# Design review: an antibody Fv against ribosomal protein uL22

The target is large ribosomal subunit protein uL22.

Target sequence: MQVKAEARYIRVSPQKARLVVDLIRGQQAGKALTTLRTTNKRIAPTVEKVLQSAIANATNRNENVDVDQLFVTEAYVNEGPRMKRVRPAPMGRAYRYQRRLAHIVIKVTEKEA

Starting antibody, heavy and light variable domains, each numbered sequentially from its first residue: VH: QVQLVQSGAEVKKPGSSVKVSCKASGGSIVVHAFSWVRQAPGQGLEWMGWINLLFRKTNYAQKFQGRVIITADESSNTAYMELNSLKSEDTAVYYCAKMNPGKYSSGGYYTYYGFDIWGQGTMVTVSS VL: DIVLTQTPLSLPVSLGDQASISCRSSQSLVNSNGDNMLHWYLQKPGQSPKLLIYKASNRYSGVPDRFSGSGSGTDFTLKISRVEAEDLGVYFCSQNVRYSRFTFGAGTKLELK

Everything said here about structure and binding comes from computational prediction; none of it has been measured.

## CDR-H2 beside Arg37, Gln52 and Ile55

The first mutant carried a single swap in the heavy chain, L54N. It seems that L54N, when placed in the starting design, is strongly unfavorable to predicted binding. Heavy Leu54 sits in CDR-H2, where its backbone hydrogen-bonds to target Arg37 and Gln52 while its side chain packs against target Gln52 and Ile55. With asparagine there, the model no longer placed the residue reliably against the target, so none of those contacts could be counted on. A likely reason is that asparagine is polar and offers little to a greasy neighbor such as Ile55. The starting design remained the running best.

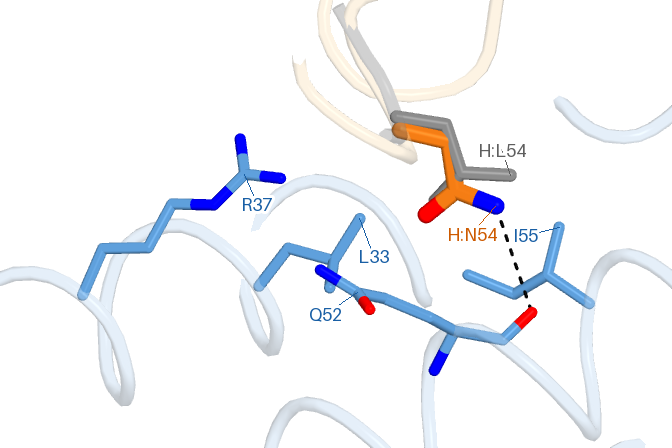
Heavy L54N, with the old side chain in gray, the new one in orange and target residues Leu33, Arg37, Gln52 and Ile55 in blue. Each close-up shows one of several predicted models, with close polar atoms joined by dashes; the text follows the consensus of the predictions, so the two can differ.

## CDR-H3, from Asn60 to the end of the loop

The next mutant made the heavy-chain swap K103S. According to the structural model, K103S leaves binding to the target about where it was. Heavy Lys103, in CDR-H3, used its side chain to hydrogen-bond to the backbone of target Asn60 and also packed against that residue. Serine kept the packing but lost the hydrogen bond, as might be expected of a much shorter side chain. Elsewhere, heavy Pro101 gained packing on target Thr59, and light Tyr54 gained packing on target Glu63. Those gains may have offset the loss, though the mutant cannot show that they did. The swap was not carried forward.

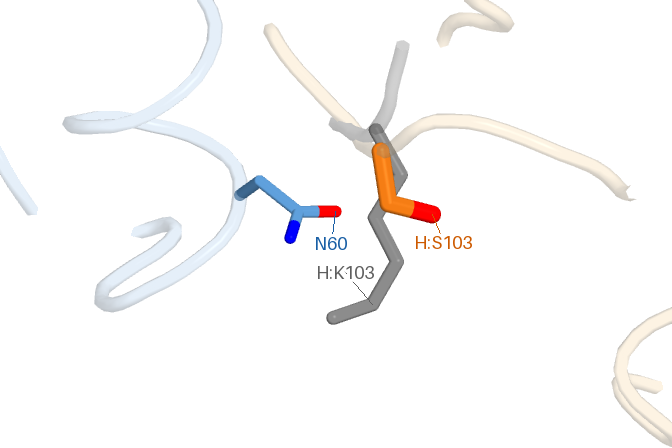
Heavy K103S beside target residue Asn60.

The heavy-chain swap F115L came next, near the end of CDR-H3. Predicted affinity class for F115L: improved, by a clear margin. Position 115 had no steady contact with the target as phenylalanine, and it had none as leucine. The changes appeared elsewhere in the loop: heavy Pro101 now packed on target Thr59, while heavy Lys103 lost its hydrogen bond to the backbone of target Asn60. One contact gained and one lost do not account for the improvement. An indirect effect on the shape of the loop is possible, since leucine is smaller than phenylalanine and not aromatic, but that is a guess. F115L was carried forward, and the design containing it became the running best.

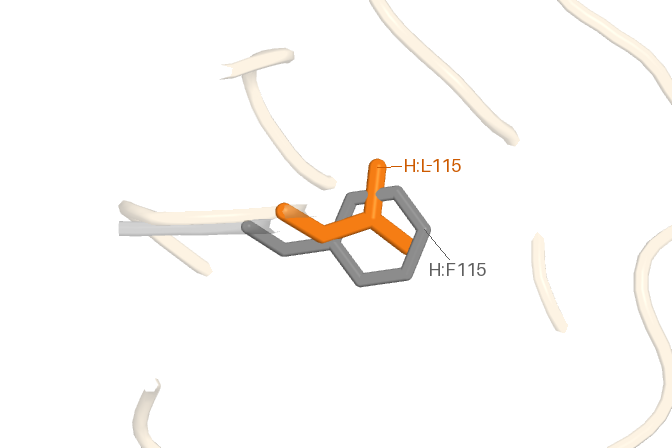
Heavy F115L, where no target residue lies close enough to be drawn.

## CDR-H2 at Leu54 and Arg56

The next mutant returned to heavy position 54 with L54S. With L54S, the predicted hold of the binder on the target loosens badly. Leu54 was still making its backbone hydrogen bonds to target Arg37 and Gln52 and packing on Gln52 and Ile55. With serine, the model again gave no trustworthy placement for the residue at the interface. Serine is small and polar, so it probably cannot replace the nonpolar surface that leucine offers Ile55. The running best was unchanged.

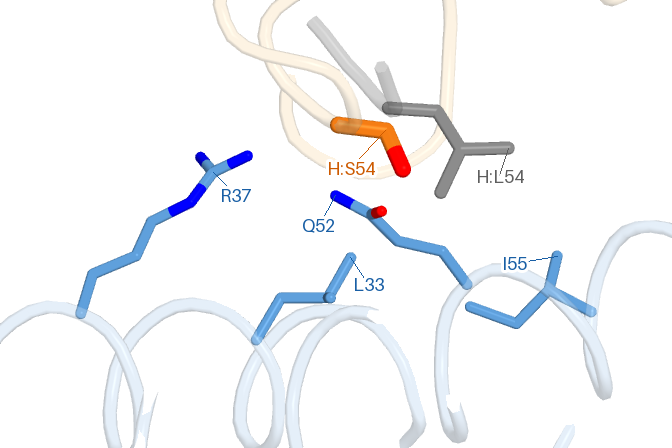
Heavy L54S, drawn with target residues Leu33, Arg37, Gln52 and Ile55.

Two positions along the same loop, the heavy-chain swap R56F was tried. What R56F does to predicted binding is weaken it. In the running best, heavy Arg56 formed a salt bridge with target Glu48 and packed against target Arg37, despite the like charge of those two arginines. Phenylalanine kept only a marginal contact with Arg37. Removing the like-charge pair might have looked attractive, but phenylalanine has no charge with which to answer Glu48, and that loss probably mattered more. Arg56 stayed.

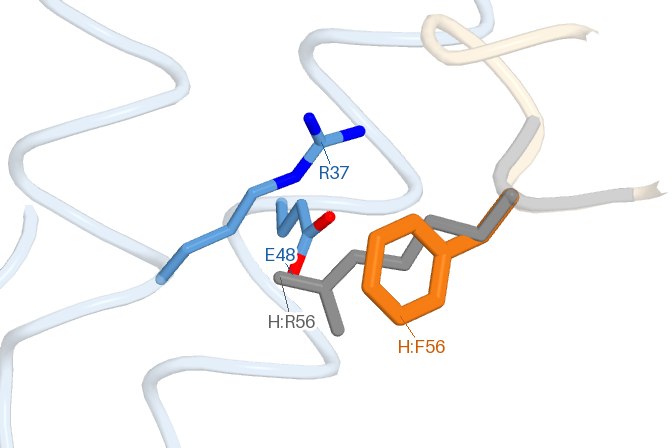
Heavy R56F, with target residues Arg37 and Glu48.

## CDR-H1 and the light-chain edge

Attention then moved to the start of CDR-H1, with the heavy-chain swap G26P. It seems that G26P, when placed in the running best, is unfavorable to predicted binding. Heavy Gly26 had only a fleeting contact with target Asp68, and proline had no steady contact at all. Nearby, heavy Val31 even gained packing on target Ala29. The listed contacts therefore do not explain the decline. Proline is much more rigid than glycine, so a strained loop is one possibility, but the model does not establish it. The swap was dropped.

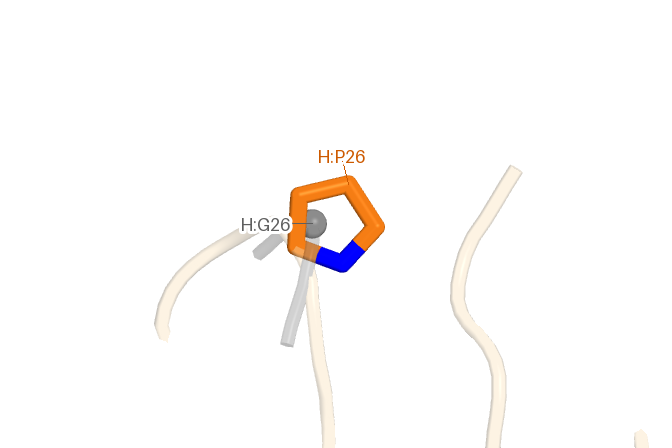
Heavy G26P, where no target residue lies close enough to be drawn.

The following mutant changed the light chain, with Y54H in the framework beside CDR-L2. According to the structural model, light-chain Y54H leaves binding to the target essentially unaffected. Light Tyr54 had hydrogen-bonded to target Glu63 and packed against it; histidine kept only a slight contact with the same residue. Losing both interactions at so little predicted cost suggests that this tyrosine contributes modestly to the interface. The running best kept Tyr54.

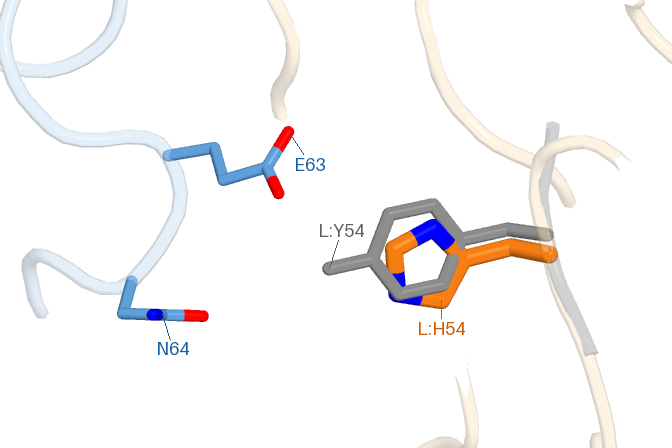
Light Y54H, with target residues Glu63 and Asn64.

## CDR-H3 along Ala56, Thr59 and Glu63

Back in the heavy chain, the next swap was G102H. Predicted affinity class for G102H: severely compromised. The backbone of heavy Gly102 had hydrogen-bonded to target Thr59. Histidine gave that up and instead hydrogen-bonded to and packed on target Glu63. The disturbance spread: heavy Pro101 lost its packing on Thr59, heavy Lys103 its packing on target Asn60, and heavy Tyr110 its hydrogen bond to Thr59. Glycine has no side chain to accommodate, so the bulk of histidine may have pushed this stretch of the loop out of place. The new contacts with Glu63 did not make up for it, and the swap was not kept.

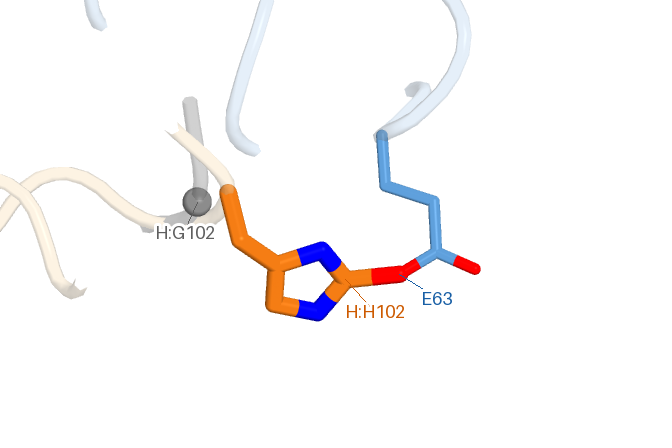
Heavy G102H, with target residue Glu63.

The heavy-chain swap Y110F followed. With Y110F, the predicted hold of the binder on the target loosens sharply. Heavy Tyr110 packed against target Ala56 and hydrogen-bonded to target Thr59. Phenylalanine preserved the packing on Ala56 and added packing on Thr59, but it lacks tyrosine's hydroxyl group and could not keep the hydrogen bond. Heavy Pro101 also lost its packing on Thr59, and light Tyr54 its hydrogen bond to target Glu63. The missing hydroxyl is the simplest explanation, though those knock-on losses may share the blame. Tyr110 was retained.

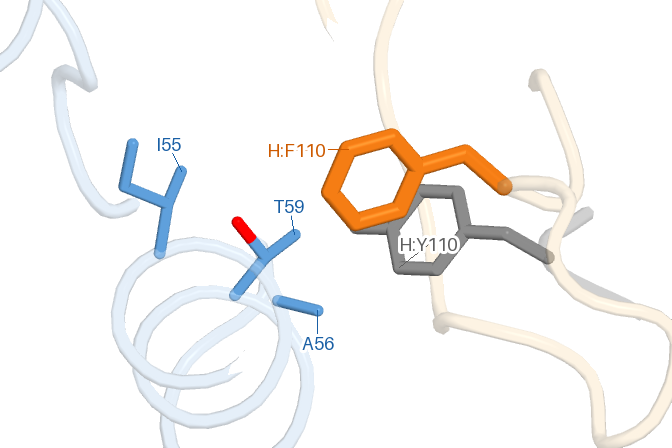
Heavy Y110F, with target residues Ile55, Ala56 and Thr59.

The same position was then tested with Y110H. What Y110H does to predicted binding is weaken it greatly. Here the pattern was reversed: histidine kept a hydrogen bond to target Thr59 but lost the packing on target Ala56. Histidine has a smaller, more polar ring than tyrosine, which may suit the alanine less well. Taken with Y110F, this suggests that the position needs both the aromatic packing and the hydrogen bond. Tyr110 stayed in the running best.

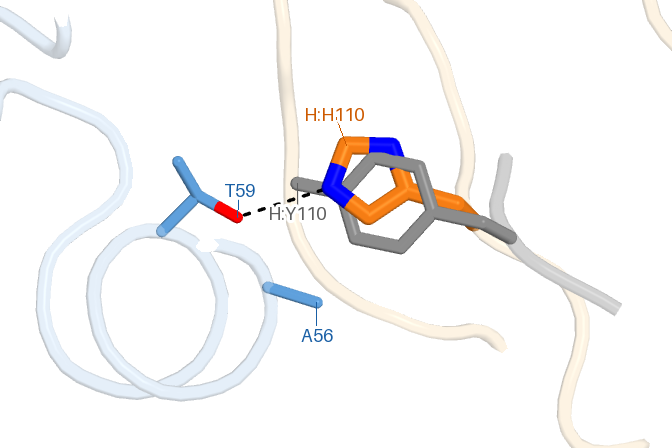
Heavy Y110H, with target residues Ala56 and Thr59.

Near the start of CDR-H3, the next mutant made the heavy-chain swap N100R. It seems that N100R, when placed in the running best, is clearly favorable to predicted binding. Heavy Asn100 had made no steady contact with the target. The arginine side chain hydrogen-bonded to the backbone of target Glu63 and also to target Asn64. Arginine is longer than asparagine and rich in hydrogen-bonding groups, which probably let it reach a polar patch that had gone unused. N100R was carried forward alongside F115L, giving a new running best.

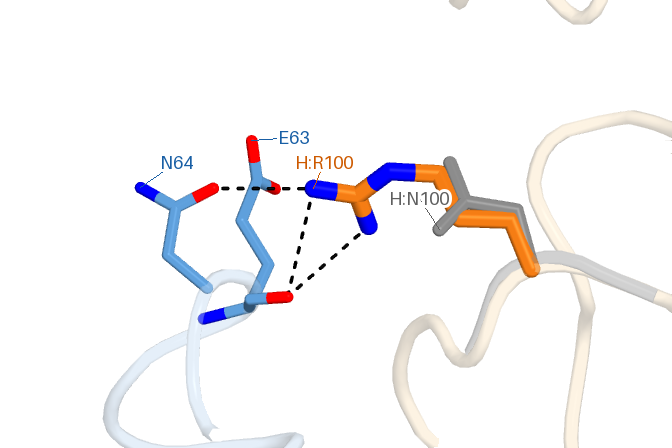
Heavy N100R, with target residues Glu63 and Asn64.

## CDR-H2 and the nonpolar side chains at position 54

Heavy position 54 came up again with L54F. According to the structural model, L54F greatly decreases binding to the target. Phenylalanine kept the backbone hydrogen bonds to target Arg37 and Gln52 and the packing on Gln52 and Ile55, and it added packing on target Leu33. Neighboring heavy Phe55, however, lost its own packing on Gln52. The larger aromatic ring may crowd this spot, but one displaced neighbor hardly seems enough to explain so large a drop. Leu54 was kept.

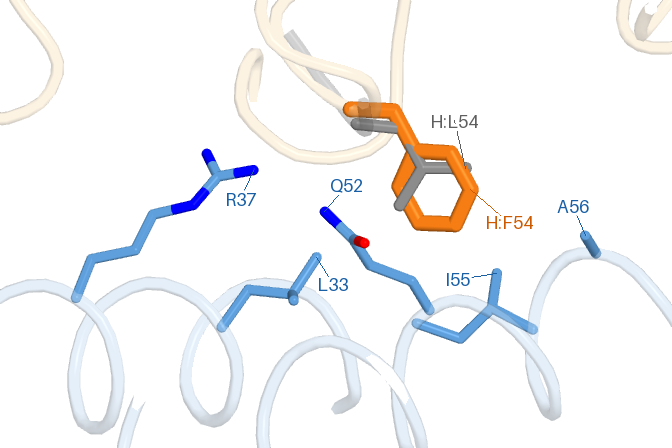
Heavy L54F, with target residues Leu33, Arg37, Gln52, Ile55 and Ala56.

Next came L54M in the heavy chain. Predicted affinity class for L54M: compromised, though less severely than for L54F. Methionine retained both backbone hydrogen bonds and the packing on target Ile55, but not the packing on target Gln52. Its side chain is nonpolar like leucine's but longer and more flexible, so it may settle less firmly here. The swap was not adopted.

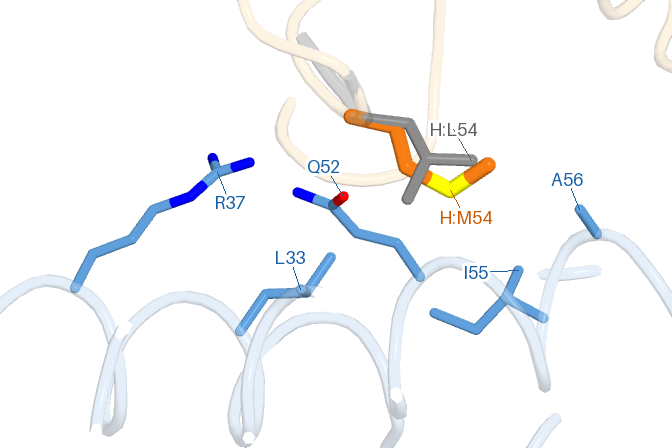
Heavy L54M, with target residues Leu33, Arg37, Gln52, Ile55 and Ala56.

The heavy-chain swap L54I was tried as well. With L54I, the predicted hold of the binder on the target loosens. Isoleucine kept the backbone hydrogen bonds and the packing on target Gln52 but lost the packing on target Ile55. Heavy Val31 gained packing on target Ala29 and heavy Tyr110 on target Thr59, while heavy Tyr104 lost its packing on target Ala56. Isoleucine is as greasy as leucine and the same size but branched differently, so shape appears to matter here as well as polarity. Leu54 stayed.

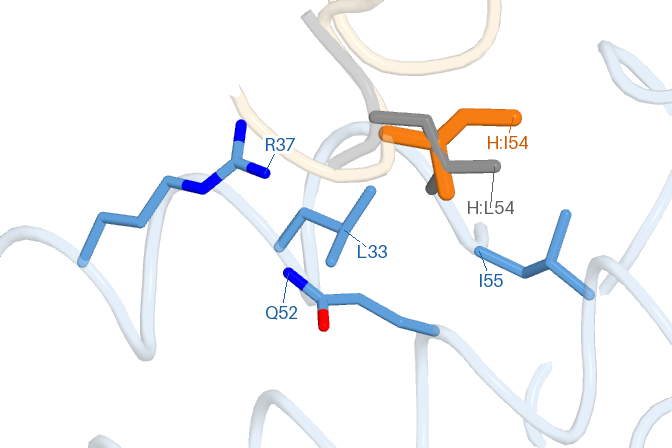
Heavy L54I, with target residues Leu33, Arg37, Gln52 and Ile55.

## The final design

The overall best design is the starting antibody with heavy F115L/N100R, and it is predicted to bind better than the start.

Final heavy and light variable domains: VH: QVQLVQSGAEVKKPGSSVKVSCKASGGSIVVHAFSWVRQAPGQGLEWMGWINLLFRKTNYAQKFQGRVIITADESSNTAYMELNSLKSEDTAVYYCAKMRPGKYSSGGYYTYYGLDIWGQGTMVTVSS VL: DIVLTQTPLSLPVSLGDQASISCRSSQSLVNSNGDNMLHWYLQKPGQSPKLLIYKASNRYSGVPDRFSGSGSGTDFTLKISRVEAEDLGVYFCSQNVRYSRFTFGAGTKLELK

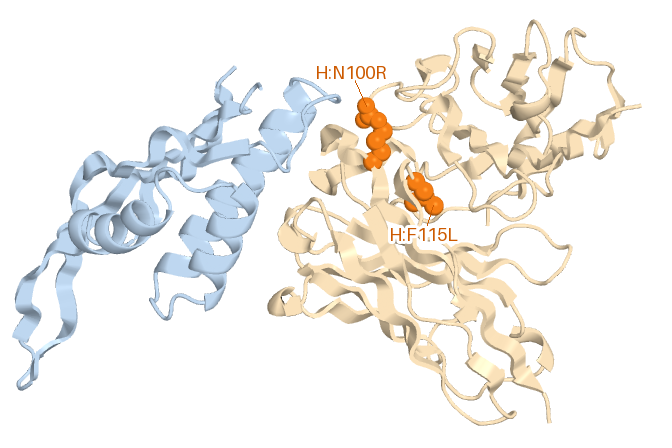
The whole final complex, with the target in pale blue, the binder in pale orange and the side chains that differ from the start shown as orange spheres.

## What this target wants from a binder

The predictions favor a heavy chain that does most of the work. At heavy position 54, they favor leucine specifically. Polar asparagine and serine lost their reliable placement, and phenylalanine, methionine and isoleucine all fared worse even with the backbone hydrogen bonds to target Arg37 and Gln52 intact. At heavy 56, a positive charge that can pair with target Glu48 looks preferable to an uncharged aromatic.

In CDR-H3, heavy 110 calls for tyrosine, which combines packing on target Ala56 with a hydrogen bond to target Thr59; neither feature sufficed alone. Heavy 102 is best left as glycine, since histidine there upset several neighboring contacts. Heavy 100 rewards a long side chain that can hydrogen-bond near target Glu63 and Asn64, with arginine the only replacement tested. Leucine at heavy 115 is also favored, for reasons the contacts do not reveal.

Heavy 103 and light 54 look more tolerant, as each accepted a swap with little predicted change. Proline at heavy 26 is best avoided, although the cause of its cost is unclear. Other contacts, such as the salt bridges from heavy Glu74 to target Arg37 and from light Lys55 to target Glu63, were never tested by a swap, so their importance remains open.